Fitting a helical minibinder to a fatty acid-binding protein homolog

The site on this fatty acid-binding protein homolog from Ascaridoidea posed a mixed chemical problem. A binder had to cover a greasy helical patch while also accommodating two nearby lysines, whose charged tips prefer water or an acidic partner.

Target sequence: MRCLVALILTVLIVTPEVEAKTLPDKFLGTFKLERDENFDEYLKARGYGWIMRQVIKLAGVTKKFRNAASGKPDRYDMENLTTKKDTHHKDWALGEEFQDEALDSTQHKITFDLKDPNTLTETHIKVDDPTDVETYEYRRDGDYLVMKMSWKGVSTSRYYKKQ

Starting binder, 76 residues: SKAEQEVLADAERLLAELREEVKGKNDLQAFELVSKNANRAAAYIARIKAAGDNGDGVDEVTKSFIQNLFEIMVTA

Backbone model:
Amino acid sequence: MRCLVALILTVLIVTPEVEAKTLPDKFLGTFKLERDENFDEYLKARGYGWIMRQVIKLAGVTKKFRNAASGKPDRYDMENLTTKKDTHHKDWALGEEFQDEALDSTQHKITFDLKDPNTLTETHIKVDDPTDVETYEYRRDGDYLVMKMSWKGVSTSRYYKKQ
Amino acid sequence: SKAEQEVLADAERLLAELREEVKGKNDLQAFELVSKNANRAAAYIARIKAAGDNGDGVDEVTKSFIQNLFEIMVTA
């Protein structure tokens, strides 16, 4: 009890080196979906029937990552531009949770973060069903931004070509 | 085939119903409408395949039906 209180006070008094996380430049840009691997099996694991899997797979997707229009350092904007719906996530920081409407038209708690210098993560928690938690992983591979998604042990990769 | 034409007519009727029903719906409602009716669509495709006369024709009907469902979903 006393040790925990002393530790907290010490942390609050010391001027820690505040190091805001910086998104590596390689993740900035415009990336257009070109192809995928195992996406049908991932959609099946999410519970979509065959018809809806075919319908979903017709959608085009473009992802944009940019320095925030606000001009604030280490703040970013991210857009998902799809045939069905667009999302615009503004002024977020790595490691800082925010709430916004996602591509499924429902409210999510969203966190972008770095797992390591080469892996950007995007975690979604559905506000209406907090047991539905999914983390996407982004890596660069040549001209591609590769998005890996997993659900109930089924993984897919979607390849977005830099524009 | 007569059986194929009847199934095609039923599928076209479903699409017409969905096009009317989707008017005024938002994107979530449109997705749910198409998803709710996907089982009916699957049943029509299965009936065409069971009628069995022309694999190429079944594939084209299937592609057309999927494209129409997509259009209904995205134009709401």

All structures and outcomes here were computed, and none was measured in a laboratory.

The binder's second helix set F31, V34, S35 and A38 around target M52, while D27 paired with target K85. Its third helix ran from target W50 past V55 to K84. Each variant was compared with the reference, the best design up to that point.

For predicted binding to the target, A38F was very harmful. Binder A38 had nestled against target I51 and M52, and with phenylalanine the binder could not be placed reliably. The ring probably needed more room than the methyl group had occupied.

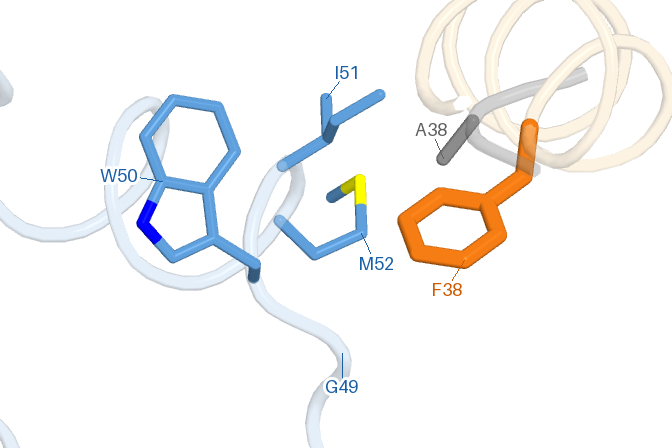
A38F is shown near target G49, W50, I51 and M52, with the old side chain gray, the new one orange and target residues blue. Here and below, any dashes link polar atoms that lie close in one sampled model; some don't hold up in repeat predictions, and the text doesn't count them.

With M73K, the binder's modelled hold loosened sharply. Methionine had lain against target V55 and K84, whereas lysine left the docking uncertain, perhaps because it brought a positive charge beside another.

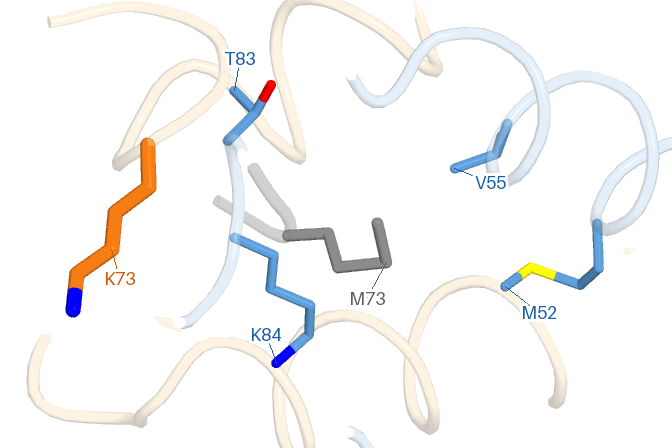
M73K is laid onto the earlier pose, with target M52, V55, T83 and K84.

The variant combining A38F and V74D was predicted to bind far more weakly than the reference. Binder V74 had touched target T83 and K84, but no dependable complex remained. Since A38F was damaging alone, the aspartate's effect could not be read.

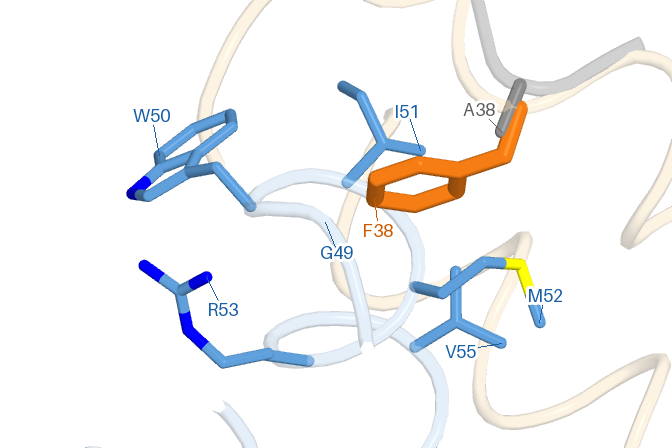
A38F is laid onto the earlier pose, with target G49, W50, I51, M52, R53 and V55.

For computed binding, V74L was a large setback. Valine's fit against target T83 and K84 gave way to an uncertain placement. Both side chains are hydrophobic, so length or branching was the likely cause.

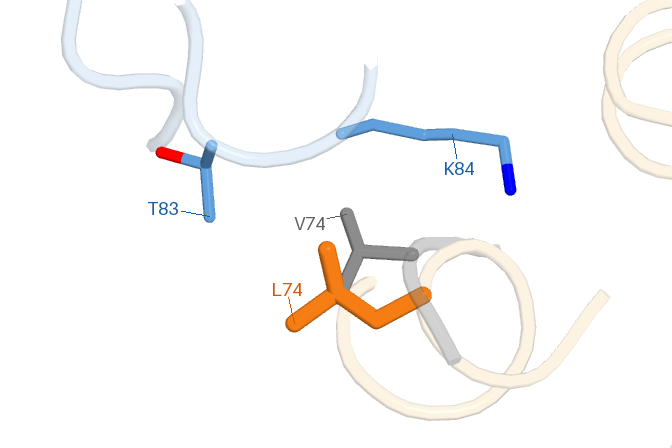
V74L is shown beside target T83 and K84.

With I45V and F70H, the predicted grip slackened greatly, and no clear arrangement emerged. Binder I45 had made no lasting contact, while F70 had covered target V55, L58, A59 and T83. That made the more polar histidine the likelier culprit, though it was not tested alone.

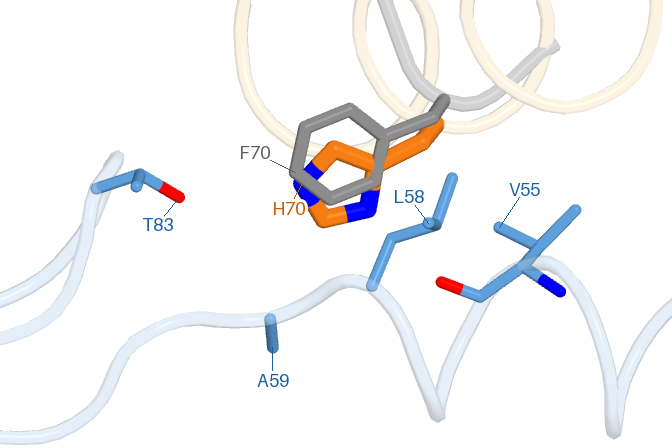
F70H is shown with target V55, L58, A59 and T83.

The D27R variant fell far below the reference in expected binding. Aspartate had formed a salt bridge with target K85 and a hydrogen bond with target S105. Arginine yielded no trustworthy complex, plausibly because the target's lysines repelled it.

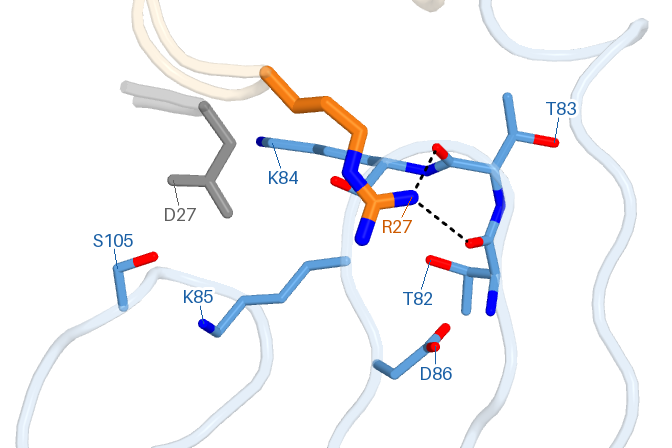
D27R is shown among target T82, T83, K84, K85, D86 and S105.

For modelled binding, S35K with Q67K was strongly detrimental. Binder S35 had met target M52, and Q67 had only grazed target L58. The docking became uncertain, and those contacts did not reveal which lysine was responsible.

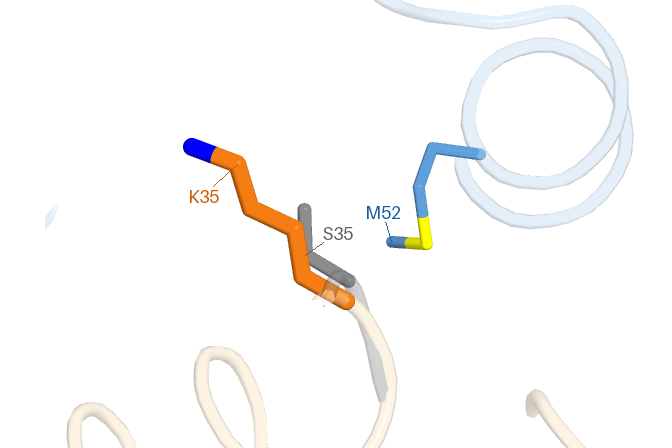
S35K is shown beside target M52.

With T62I and M73Y, the predicted hold tightened greatly, and both swaps entered the reference. Binder I62 met target W50 as threonine had, but offered the indole a wholly nonpolar surface. Binder Y73 lost methionine's contact with target V55, stayed against target K84 and added a backbone hydrogen bond to it.

Elsewhere, binder D27 traded its backbone hydrogen bond to target K84 for a salt bridge, binder A76 gained a backbone hydrogen bond to that lysine, and binder A42 reached target I51. Either end of the interface could have supplied the gain, so neither swap earned sole credit.

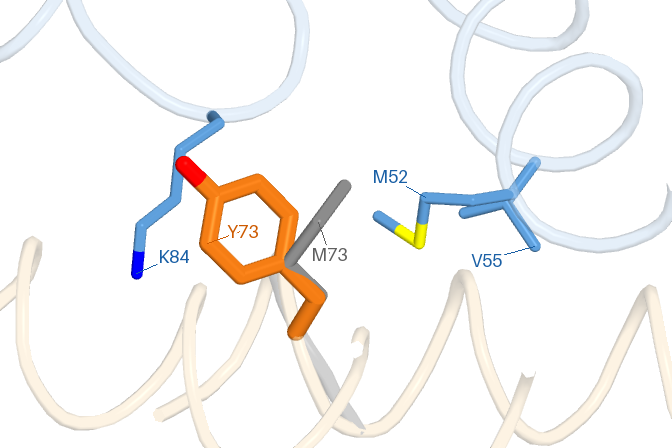
M73Y is shown with target M52, V55 and K84.

The variant carrying D10E and I45V was on par with the reference in predicted binding and was not kept. Binder position 10 had no steady partner either way. Valine still brushed target W50 but no longer I51, and the hydrogen bond from binder A76 disappeared, suggesting that these contacts mattered little.

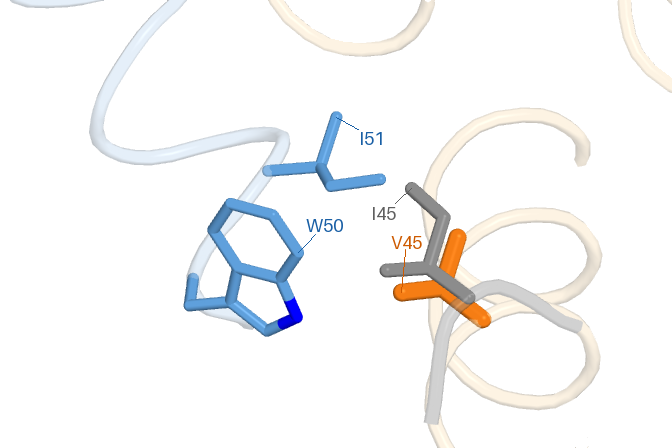
I45V is shown near target W50 and I51.

For computed binding, S35E was beneficial, and it joined the reference. Glutamate kept serine's contact with target M52 and also reached target Y48. No new salt bridge appeared, so the benefit may have come from the extra surface it covered.

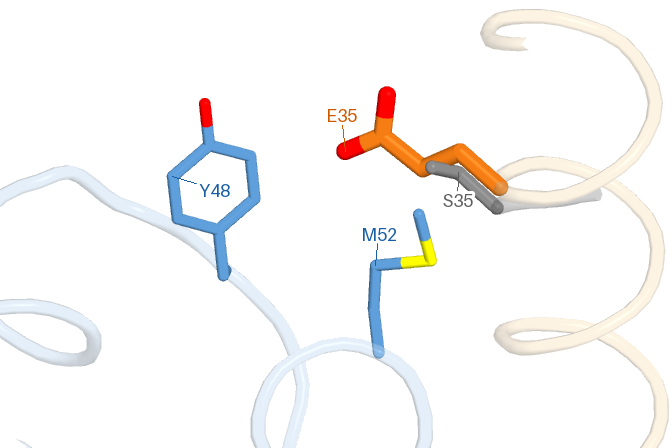
S35E is shown with target Y48 and M52.

With V74L, now made in the updated reference, the modelled hold loosened markedly. Leucine still touched target T83 and K84 and even added a backbone hydrogen bond to the latter. The contacts did not explain the loss, but it matched the earlier leucine result.

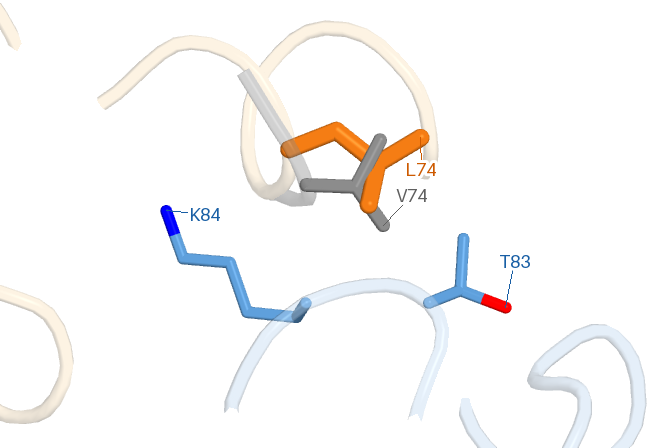
V74L is shown against target T83 and K84.

The variant pairing E35R with F70N was expected to bind much more weakly than the reference, and its position was unresolved. One swap reversed the charge beside target Y48 and M52, while the other put a small amide where a ring had covered target V55 and L58. Either could have done the damage.

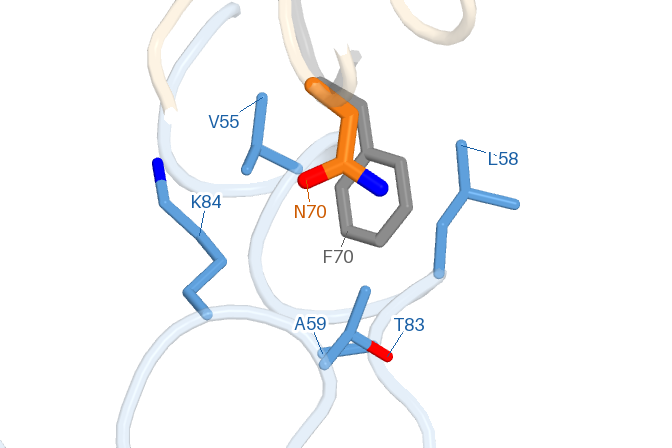
F70N is shown with target V55, L58, A59, T83 and K84.

For predicted binding, A38L was severely harmful. Leucine lost alanine's contacts with target I51 and M52 as the binder shifted. First-helix residues V7 and D10 now met the target around W50, while binder D27 lost both salt bridges and F31 left target Y48. As with phenylalanine, position 38 seemed to lack room.

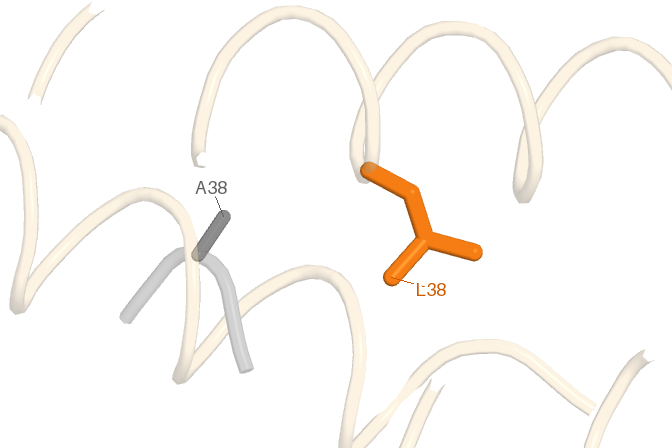
A38L is shown with the old binder laid onto the new pose and no target residue near enough to draw.

With V34Y, the computed grip weakened drastically. Valine had rested on target M52, and tyrosine produced no credible docking, probably because its ring crowded that methionine.

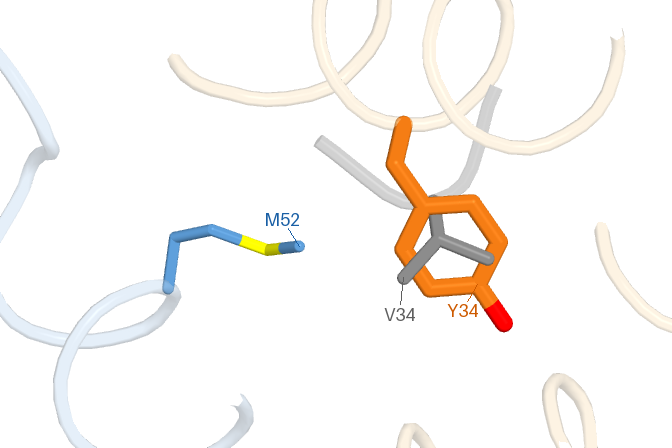
V34Y is laid onto the earlier pose beside target M52.

The A42F variant had far weaker predicted binding than the reference. Alanine had touched target W50 and I51, but phenylalanine kept only W50, and binder I66 and L69 both lost target V55. Bulk on one helix may have propped its neighbour away from the target.

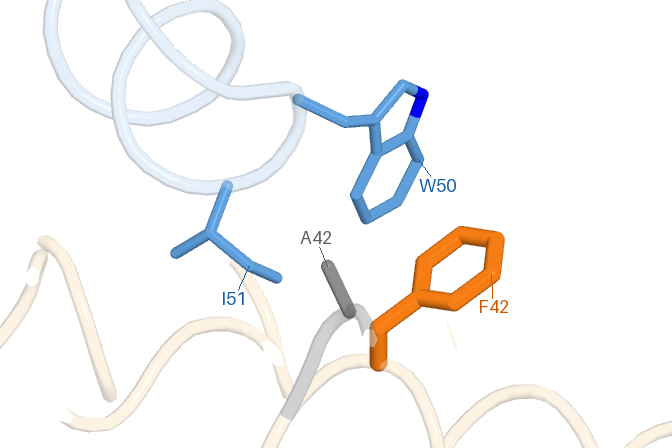
A42F is shown with target W50 and I51.

For modelled binding, F70Y with Y73A was highly unfavorable. The binder shifted, leaving Y70 against target I51, M52 and V55, while A73 lost tyrosine's contacts with target K84. Binder F31 and V34 gained target I51, but D27 lost both salt bridges. The added hydroxyl, the shortened side chain or both may have unseated it.

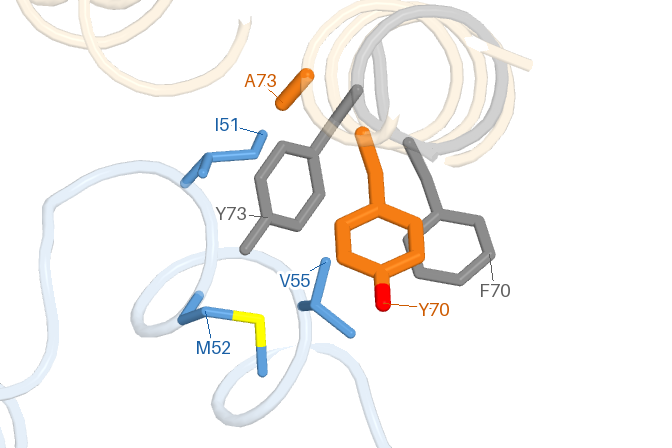
F70Y and Y73A are shown with target I51, M52 and V55, the old binder laid onto the new pose.

With A30V and Y73L, the predicted hold was essentially unchanged, and the reference stayed. Binder position 30 made no persistent contact before or after. Leucine still leaned on target K84 without the backbone hydrogen bond, suggesting that neither that bond nor an aromatic ring was essential.

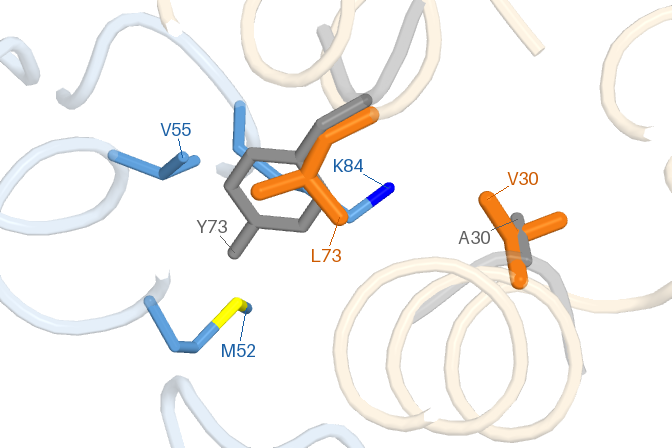
Y73L and A30V are shown with target M52, V55 and K84.

The best design carried S35E, T62I and M73Y. It had a confidently modelled interface and was predicted to bind far better than the start.

Final sequence: SKAEQEVLADAERLLAELREEVKGKNDLQAFELVEKNANRAAAYIARIKAAGDNGDGVDEVIKSFIQNLFEIYVTA

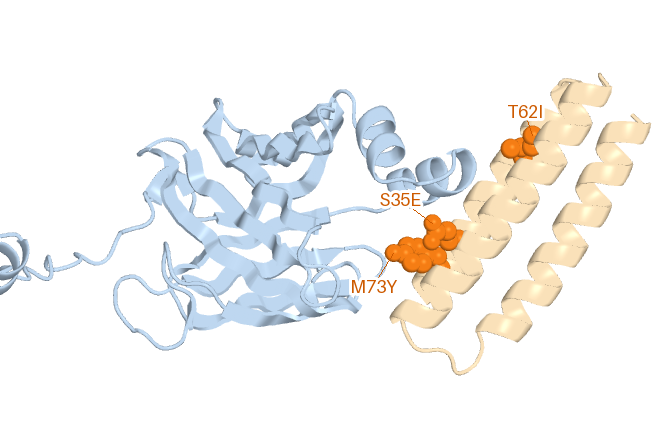
The final complex is shown with the target pale blue, the binder pale orange and the side chains from S35E, T62I and M73Y as orange spheres.

Overall, the predictions favored a closely fitted hydrophobic face with acidic residues at its edges. Binder F31, V34, A38 and A42 covered the target from Y48 to M52, while binder I62, I66, L69 and F70 followed target W50, V55 and L58. Alanine was preferred at binder positions 38 and 42, and valine at 34 and 74. Phenylalanine looked best at 70, although its replacements all came with a second swap.

Binder D27 suited target K84 and K85, and E35 suited the edge by target Y48. Isoleucine at binder position 62 and tyrosine at 73 were favored as a pair, with 73 apparently accepting other sizeable, uncharged side chains. The predictions argued against extra bulk at binder positions 34, 38, 42 and 74, against positive charge at 27 and 73, and, less certainly, against positive charge at 35 or added polarity at 70.